# Lining an Acidic Helical Groove: Mutations in a Nanobody Paratope

The target is a SnoaL-like protein from Promicromonosporaceae, and the binder is a nanobody. The chemical problem is a mixed surface. Target residues Leu23, Pro27 and Trp28 offer a greasy patch, while Glu22, Asp32, Glu54, Glu58 and Asp68 surround it with negative charge. Arg112 is a lone positive group nearby. A binder must therefore bury nonpolar side chains and answer acids within a small area.

Target sequence: MTTTRLSAHDLIDGWGRLWNGELGLAPWLVTDDFTIRFGNPALAADADALRGPEALAEFIGAFRAGRDGLRYATTVERSGPGHAVCVWRADDDAAGVRVGGIDVFDLGDDGRAAHVWSVTAGRPLA

Starting nanobody sequence: DVQLQASGGGSVQAGGSLRLSCVASQNNVFAQLAGWYRQVPGSQRERVALISNDRTRYAGSVEGRFTISRDNAKNSIYLQMNNLKPEDSAVYYCRAFYKPGYWGQGTQVTVSS

Computed backbone of the complex, before any changes:
């Protein structure tokens, strides 16, 4: 497979683009055994069994259906060996959405995300 | 109502070649992420090849022998399969990741020794 390591900055930048609808990025950002956990119970039913980039791309694509105006932006980045963290915000003016959150990334050996914990806050945090 | 139509399967002797095609009923269906998968009875579908923009990824068992490609003007993806082996025999499915994901109906490939 690839031997090029993904930097945490490039992972976080790509992650934002993925959630903004660039679904083709998923195989290059997350590992084949990727998993994700959302703090929101309503999302957990769909996401807890999610595994790998194909399922992630499908989940995000389905989530974005009817939410074309939703836009994510990263406001804070932190990283260290084997992990990364971003603080993000999401806005959709037409839907009146203005939220924030924190994602924590466990990284695989090549810098792709192996696991993400994602917590949504009811307002932007930064 | 996106439909994917896979074709190009058939029977071939080991060492031979086949080219699979998959056409989508709407524009841009394959523009982001698409792939070919295969399944033998009693097993899960396995990933054979993925294409995303200008990047490709292959299962180790087919790397060097199979090539995935895309023609956006024809709303199509292809799988060129060279040096076929009996263990490549399977139903091959195309898949698109276009908002929700879509599957083709499959095309049978049978490789005889």
């Amino acid at each position: 497979m690839t031997t090029t390591r993904l930097s945490a900055h490039d992972l976080i930048d790509g992650w934002g683009r993925l959630w903004n609808g660039e679904l083709g990025l998923a195989p290059w950002l997350v590992t084949d055994d990727f998993t994700i956990r959302f703090g929101n119970p309503a999302l957990a039913a769909d996401a807890d069994a999610l595994r790998g980039p194909e399922a992630l791309a499908e989940f995000i694509g389905a989530f974005r259906a009817g939410r074309d105006g939703l836009r994510y932006a990263t406001t804070v980045e932190r990283s260290g060996p084997g992990h990364a963290v971003c603080v993000w915000r999401a806005d959709d003016d037409a839907a009146g959405v203005r939220v924030g959150g924190i994602d924590v990334f466990d990284l695989g050996d090549d810098g792709r995300a192996a696991h993400v914990w994602s917590v949504t806050a009811g307002r932007p945090l930064a | 109502d996106v439909q994917l139509q896979a074709s190009g399967g058939g029977s071939v002797q080991a060492g031979g070649s086949l080219r699979l095609s998959c056409v989508a009923s709407q524009n841009n269906v394959f523009a982001q992420l698409a792939g070919w998968y295969r399944q033998v009875p009693g097993s899960q579908r396995e990933r054979v090849a993925l294409i995303s923009n200008d990047r490709t990824r292959y299962a180790g068992s087919v790397e060097g022998r199979f090539t995935i490609s895309r023609d956006n003007a024809k709303n199509s993806i292809y799988l060129q399969m060279n040096n076929l082996k009996p263990e490549d025999s399977a139903v091959y499915y195309c898949r698109a990741f276009y908002k929700p994901g879509y599957w083709g109906q499959g095309t049978q490939v049978t490789v005889s020794s």

Residues are numbered sequentially along each chain, not by an antibody scheme. No laboratory measurement stands behind what follows: the structures and the verdict on each mutation were both computed.

In the starting model, binder Leu33 and Leu50 packed against target Pro27, and binder Gln32 hydrogen-bonded to the backbone of target Gly21 and Leu23. Binder Arg47 and Arg95 formed salt bridges, the first with target Asp32 and Glu54, the second with target Glu58. This design was the first baseline.

## Leu50→Lys

This mutation in CDR2 is predicted to destabilize the complex strongly, so the baseline stayed. Leu50 had packed on target Pro27. With Lys50 the model could not place the binder reliably, so no new contacts can be read. A likely reason is that a charged side chain is a poor replacement for a greasy one against proline, even with acids nearby.

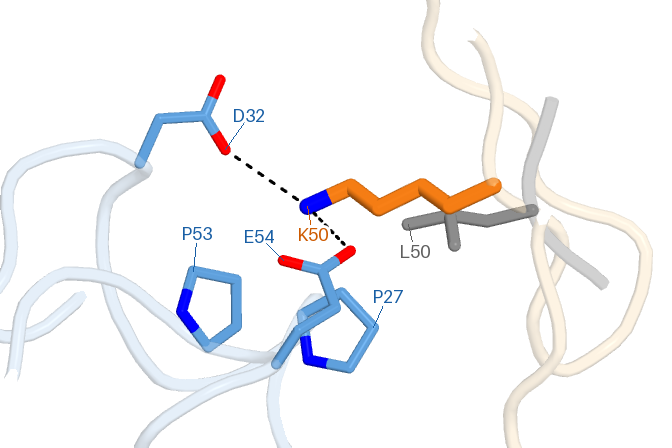
Leu50→Lys, with target residues Pro27, Asp32, Pro53 and Glu54; the old side chain is gray, the new one orange and the target's residues blue. Here and below, any dashes link polar atoms that lie close in one sampled model; the text counts only contacts that most of the models share.

## Arg57→Lys

The CDR2 mutation Arg57→Lys is predicted to be neutral, and it was not carried forward. Arg57 had hydrogen-bonded to the backbone of target Pro27, packed on Pro27 and Trp28, and bridged to Asp32, while lying close to the like-charged Arg112. Lys57 kept only the Trp28 packing and the proximity to Arg112; binder Ser52 also lost a hydrogen bond to Trp28. Retaining the positive charge near an acidic surface may have offset these losses.

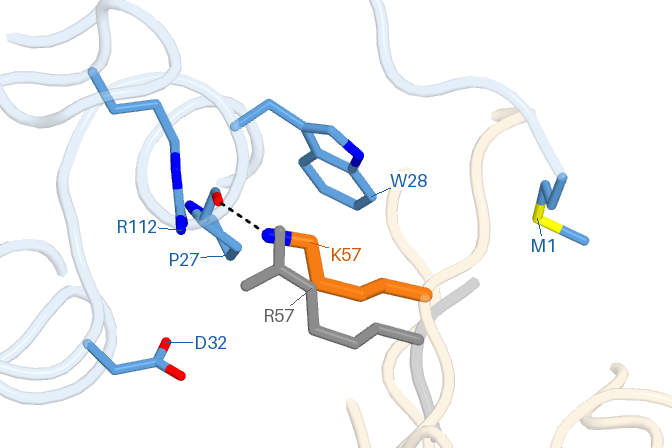
Arg57→Lys, with target residues Met1, Pro27, Trp28, Asp32 and Arg112.

## Arg57→Lys + Lys99→Arg

This double mutant, again built on the starting design, is a better predicted binder, and it became the new baseline. Lys57 packed on target Pro27 and Trp28, again without the salt bridge to Asp32. In CDR3, Lys99 had made only slight contact with target Glu58, Gly61 and Ala62, whereas Arg99 formed a salt bridge with Asp68. Since Arg57→Lys alone was neutral, the gain probably came from Arg99 or from the pairing, with the new salt bridge a plausible source.

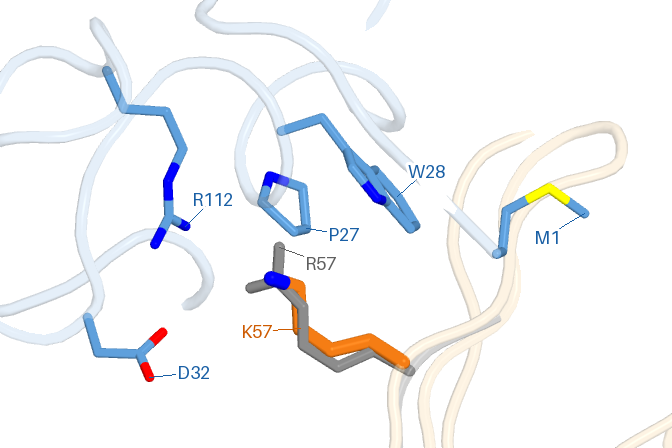
Arg57→Lys in the double mutant, with target residues Met1, Pro27, Trp28, Asp32 and Arg112.

## Gln32→Lys

Predicted affinity is far lower for this CDR1 mutant, and the baseline was retained. Gln32 had used its side chain to hydrogen-bond to the backbone of target Gly21 and Leu23. Lys32 left the model without a dependable pose. Glutamine's neutral, polar amide may suit this exposed backbone better than a full charge does, although target Glu22 lies close by.

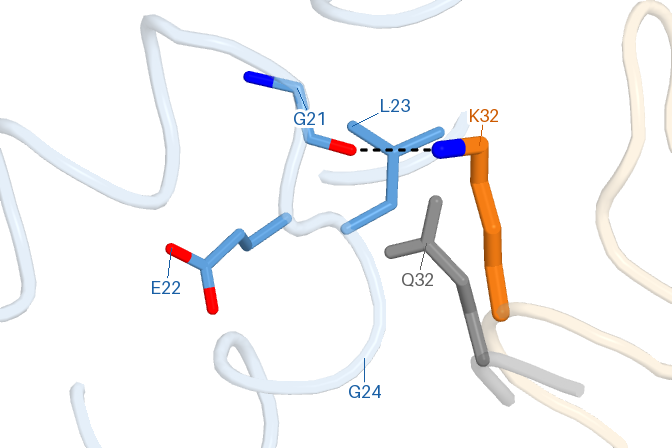
Gln32→Lys, with target residues Gly21, Glu22, Leu23 and Gly24.

## Leu33→Pro + Arg55→Asn + Arg95→Phe

The triple mutant is predicted to be severely deleterious, and it was set aside. Leu33 had packed on target Pro27, but Pro33 packed on Gly24. Arg55 had packed on Trp28, which Asn55 hardly reached. Arg95 had bridged to Glu58; Phe95 packed on Glu54 and Glu58 instead. The whole binder shifted, giving binder Phe97 new packing on Leu23, Gly24 and Pro27 but costing Gln32 and Ser52 backbone hydrogen bonds. Losing a positive charge beside Glu58 probably hurt, but the three mutations cannot be separated.

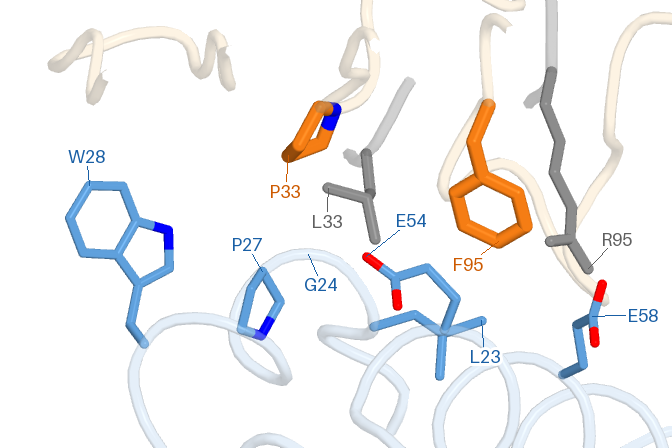
Leu33→Pro and Arg95→Phe, with target residues Leu23, Gly24, Pro27, Trp28, Glu54 and Glu58.

## Gly101→Ser

Here predicted affinity rises, and Ser101 joined the baseline. Gly101, in CDR3, had made only a glancing contact with target Glu58. Ser101 hydrogen-bonded to that glutamate and packed on it, and neighboring binder Pro100 packed there too. The Arg99 salt bridge with Asp68 disappeared from the model, yet the balance was favorable. A small hydroxyl group probably suits a carboxylate at this spot.

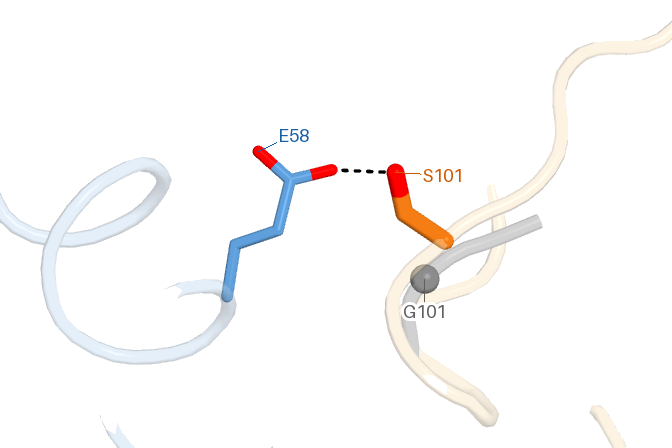
Gly101→Ser, with target residue Glu58.

## Gln32→Asp + Leu50→Ser

This pair is predicted to destabilize the complex by a large margin, leaving the baseline unchanged. Gln32 had hydrogen-bonded to the backbone of target Leu23, and Leu50 had packed on Pro27. The mutant gave no trustworthy arrangement of either new residue. Asp32 would put a negative charge near Glu22, and Ser50 would offer little greasy surface to Pro27; either could contribute, and the pair does not say which mattered more.

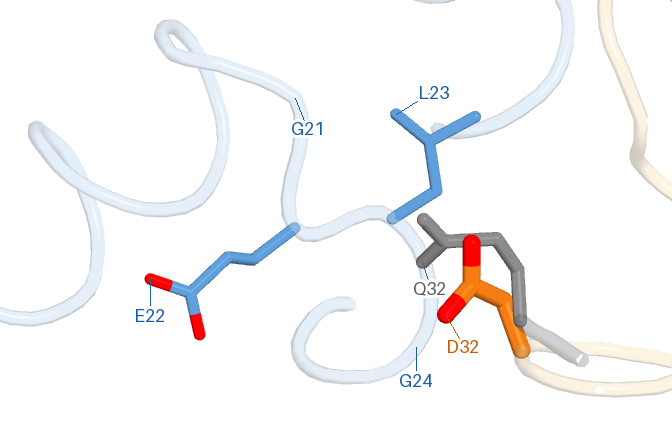
Gln32→Asp, with target residues Gly21, Glu22, Leu23 and Gly24.

## Ser101→Asp

Changing the recently introduced serine to aspartate gives a much poorer predicted binder, and Ser101 was kept. The serine had hydrogen-bonded to target Glu58 and packed on it. With Asp101, the model lost confidence in how the partners fit together. The likeliest explanation is repulsion between two negative charges.

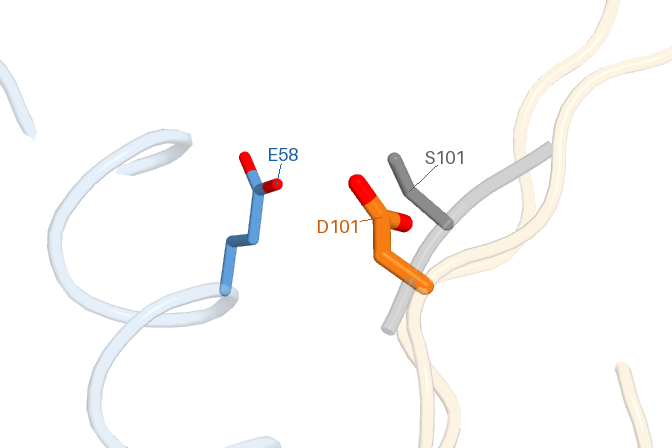
Ser101→Asp, with target residue Glu58.

## Leu50→His

This mutation, too, is predicted to be highly deleterious, and Leu50 remained in the baseline. Leucine's packing on target Pro27 was the contact at stake, and no reliable pose replaced it. Histidine has a ring of reasonable size, but its polarity probably makes it a poor match for this nonpolar contact.

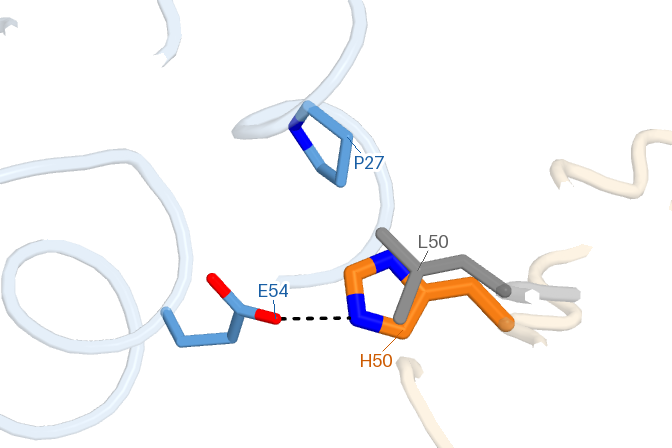
Leu50→His, with target residues Pro27 and Glu54.

## Pro100→His

In CDR3, Pro100→His is predicted to be neutral, so the proline stayed. Pro100 had packed on target Glu58, whereas His100 made only a marginal contact with Ala62. The Arg99 salt bridge with Asp68 returned, but Ser101 lost its hydrogen bond to Glu58. One polar contact gained and another lost may have roughly cancelled.

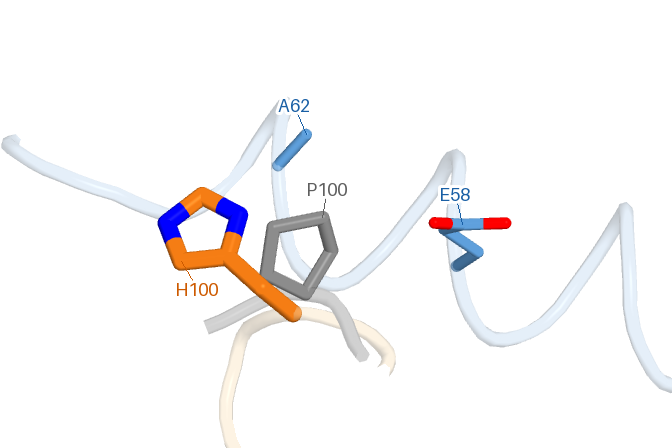
Pro100→His, with target residues Glu58 and Ala62.

## Ser52→Thr + Lys57→Asn

Predicted affinity falls sharply for this CDR2 double mutant, which was not adopted. Ser52 had hydrogen-bonded to the backbone of target Gly24 and packed on Gly24 and Trp28; Thr52 kept only the Gly24 packing. Lys57 had hydrogen-bonded to the backbone of Pro27 and packed on Pro27 and Trp28, but Asn57 made no lasting contact. Binder Leu33 also lost Pro27, while Phe97 gained packing on Glu58. The shorter, uncharged Asn57 may be part of the problem, though Thr52 was not tested apart from it.

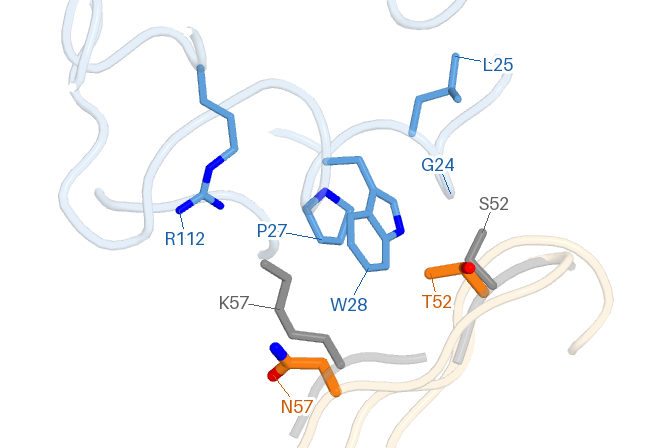
Ser52→Thr and Lys57→Asn, with target residues Gly24, Leu25, Pro27, Trp28 and Arg112.

## Leu50→Thr

Threonine at position 50 is predicted to destabilize the complex greatly, and the baseline held. Once more the packing of Leu50 on target Pro27 gave way to a model with no credible pose. Threonine is smaller and more polar than leucine, so it probably covers the proline less well.

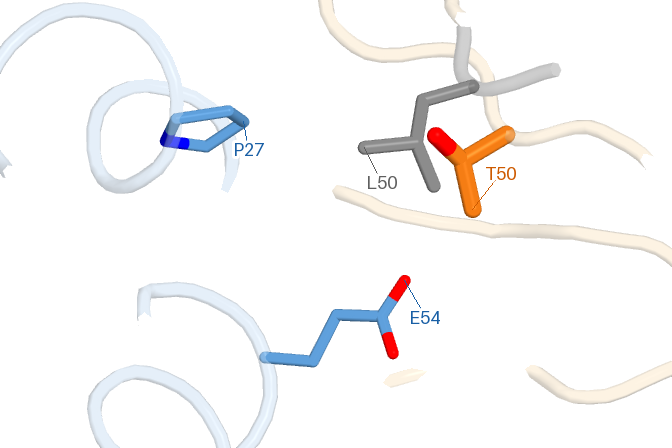
Leu50→Thr, with target residues Pro27 and Glu54.

## Ser52→Lys + Phe97→Val

This mutant is a far poorer predicted binder, and neither mutation was retained. Ser52 had contacted target Gly24 and Trp28, including a hydrogen bond to the Gly24 backbone, while Phe97 in CDR3 had packed on Glu54 and Ala57. Neither replacement could be placed with confidence. Valine offers less surface than phenylalanine, and lysine is much bulkier than serine; one or both changes may be to blame.

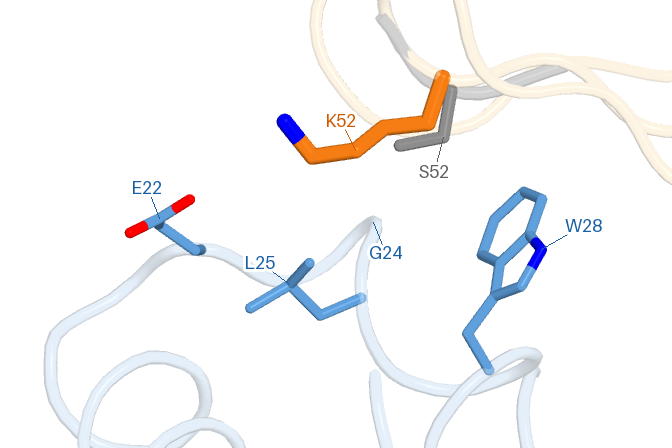
Ser52→Lys, with target residues Glu22, Gly24, Leu25 and Trp28.

## Pro100→Gly

Glycine at position 100 is predicted to stabilize the complex, and it entered the baseline. Pro100's packing on target Glu58 shrank to slight contacts with Glu58, Gly61 and Ala62. Elsewhere in CDR3, however, Phe97 packed on Glu58, and Arg99 packed on Ala65 and regained its salt bridge with Asp68. Unlike the histidine mutant, this one kept the Ser101 hydrogen bond. Glycine's greater flexibility may have let the neighboring side chains settle better.

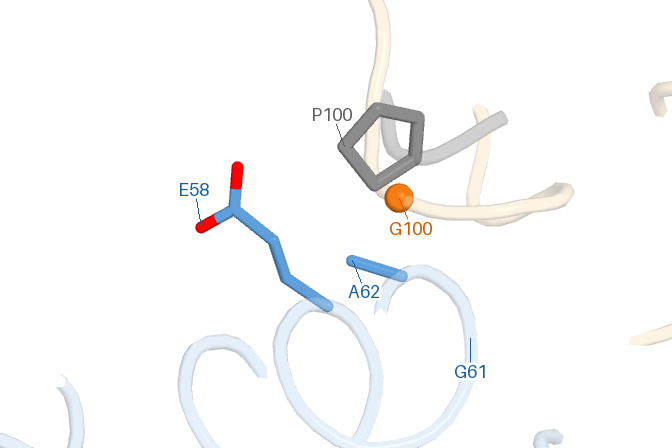
Pro100→Gly, with target residues Glu58, Gly61 and Ala62.

## Arg55→Phe + Tyr98→Met

This double mutant is predicted to be deleterious, and the baseline did not change. Phe55 still packed on target Trp28, as Arg55 had, while Met98 lost Tyr98's faint contact with Leu23. Lys57 gained a salt bridge with Asp32 but gave up its hydrogen bond to the Pro27 backbone; Gln32 lost packing on Glu22, and Ser52 on Trp28. These scattered losses may outweigh the gain, but neither mutation can be singled out.

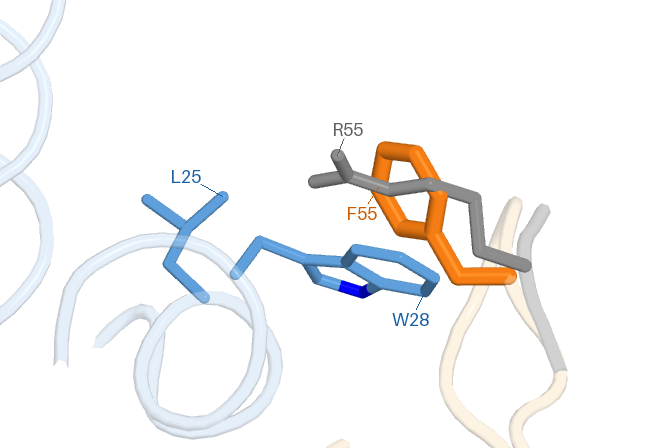
Arg55→Phe, with target residues Leu25 and Trp28.

## Ala31→Lys + Ser52→Gly + Asn53→Gly

The triple mutant is predicted to be beneficial, and all three mutations were carried forward. The contacts do not explain why. Position 31 in CDR1 and position 53 in CDR2 had no steady target contact before or after. Ser52 had packed on target Gly24 and Trp28, which Gly52 only grazed, and binder Tyr37 lost packing on Glu54. Added positive charge near an acidic target may help, but the mutations were not separated.

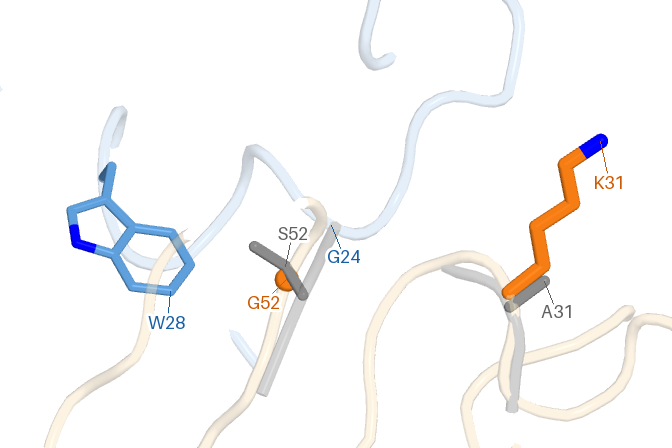
Ser52→Gly and Ala31→Lys, with target residues Gly24 and Trp28.

## Gln32→Lys + Leu50→Val + Arg55→Glu

Predicted affinity is far lower for this mutant, and the baseline stood. Much of the interface nevertheless survived: Lys32 hydrogen-bonded to the Gly21 backbone and packed on Leu23, Val50 still packed on Pro27, and Glu55 packed on and hydrogen-bonded to Trp28. Listed contacts therefore do not account for the size of the loss. Replacing Arg55 with an acid on a largely acidic surface may contribute, as may Lys32, which also fared badly alone.

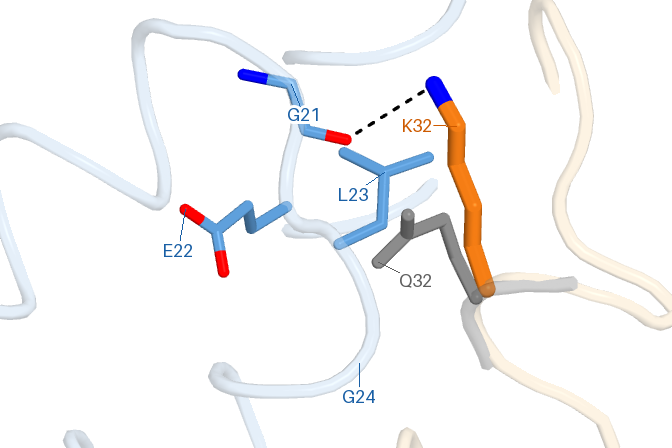
Gln32→Lys, with target residues Gly21, Glu22, Leu23 and Gly24.

## The Final Design

The best design overall was the baseline established by Ala31→Lys + Ser52→Gly + Asn53→Gly. It also carries Arg57→Lys, Lys99→Arg, Pro100→Gly and Gly101→Ser, and it is a far better predicted binder than the starting nanobody.

Final nanobody sequence: DVQLQASGGGSVQAGGSLRLSCVASQNNVFKQLAGWYRQVPGSQRERVALIGGDRTKYAGSVEGRFTISRDNAKNSIYLQMNNLKPEDSAVYYCRAFYRGSYWGQGTQVTVSS

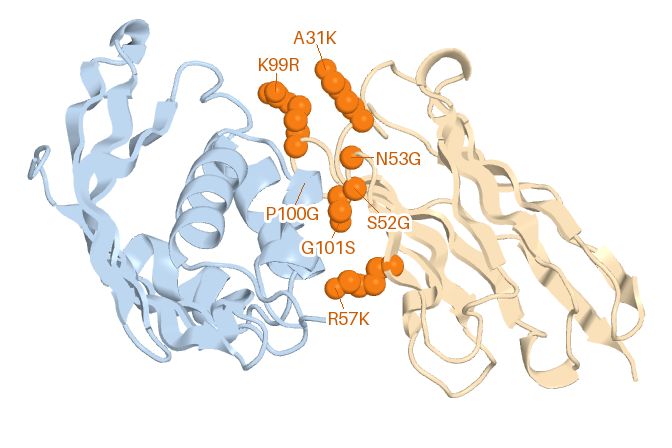
The whole final complex, with the target pale blue, the binder pale orange and the side chains that differ from the start as orange spheres.

## What This Target Wants from a Binder

The predictions favor a greasy center ringed by positive and neutral polar groups. Leucine is the safest choice at binder position 50, against target Pro27: lysine, histidine and threonine each failed alone, while serine and valine were tried only in failed combinations. Leu33 and Phe97 also supply nonpolar packing, though their replacements were never isolated.

At position 32, neutral glutamine suits the exposed backbone around target Leu23 and Gly24; lysine failed alone, and aspartate failed alongside another mutation. Arg47 and Arg95 answer target acids in the final model, and Arg99 reaches Asp68. Position 57 tolerates arginine or lysine, while asparagine appeared only in a failed pair. Position 55 packs on Trp28, and the predictions favor keeping its arginine, with less certainty.

In CDR3, a small hydroxyl at position 101 suits Glu58, whereas an acid there should be avoided. Glycine is favored at position 100. Position 52 does not require serine, since glycine was accepted there, but the benefit of that triple mutant cannot be assigned to any one residue. More broadly, the predictions advise against adding negative charge to this face or polar groups opposite Pro27.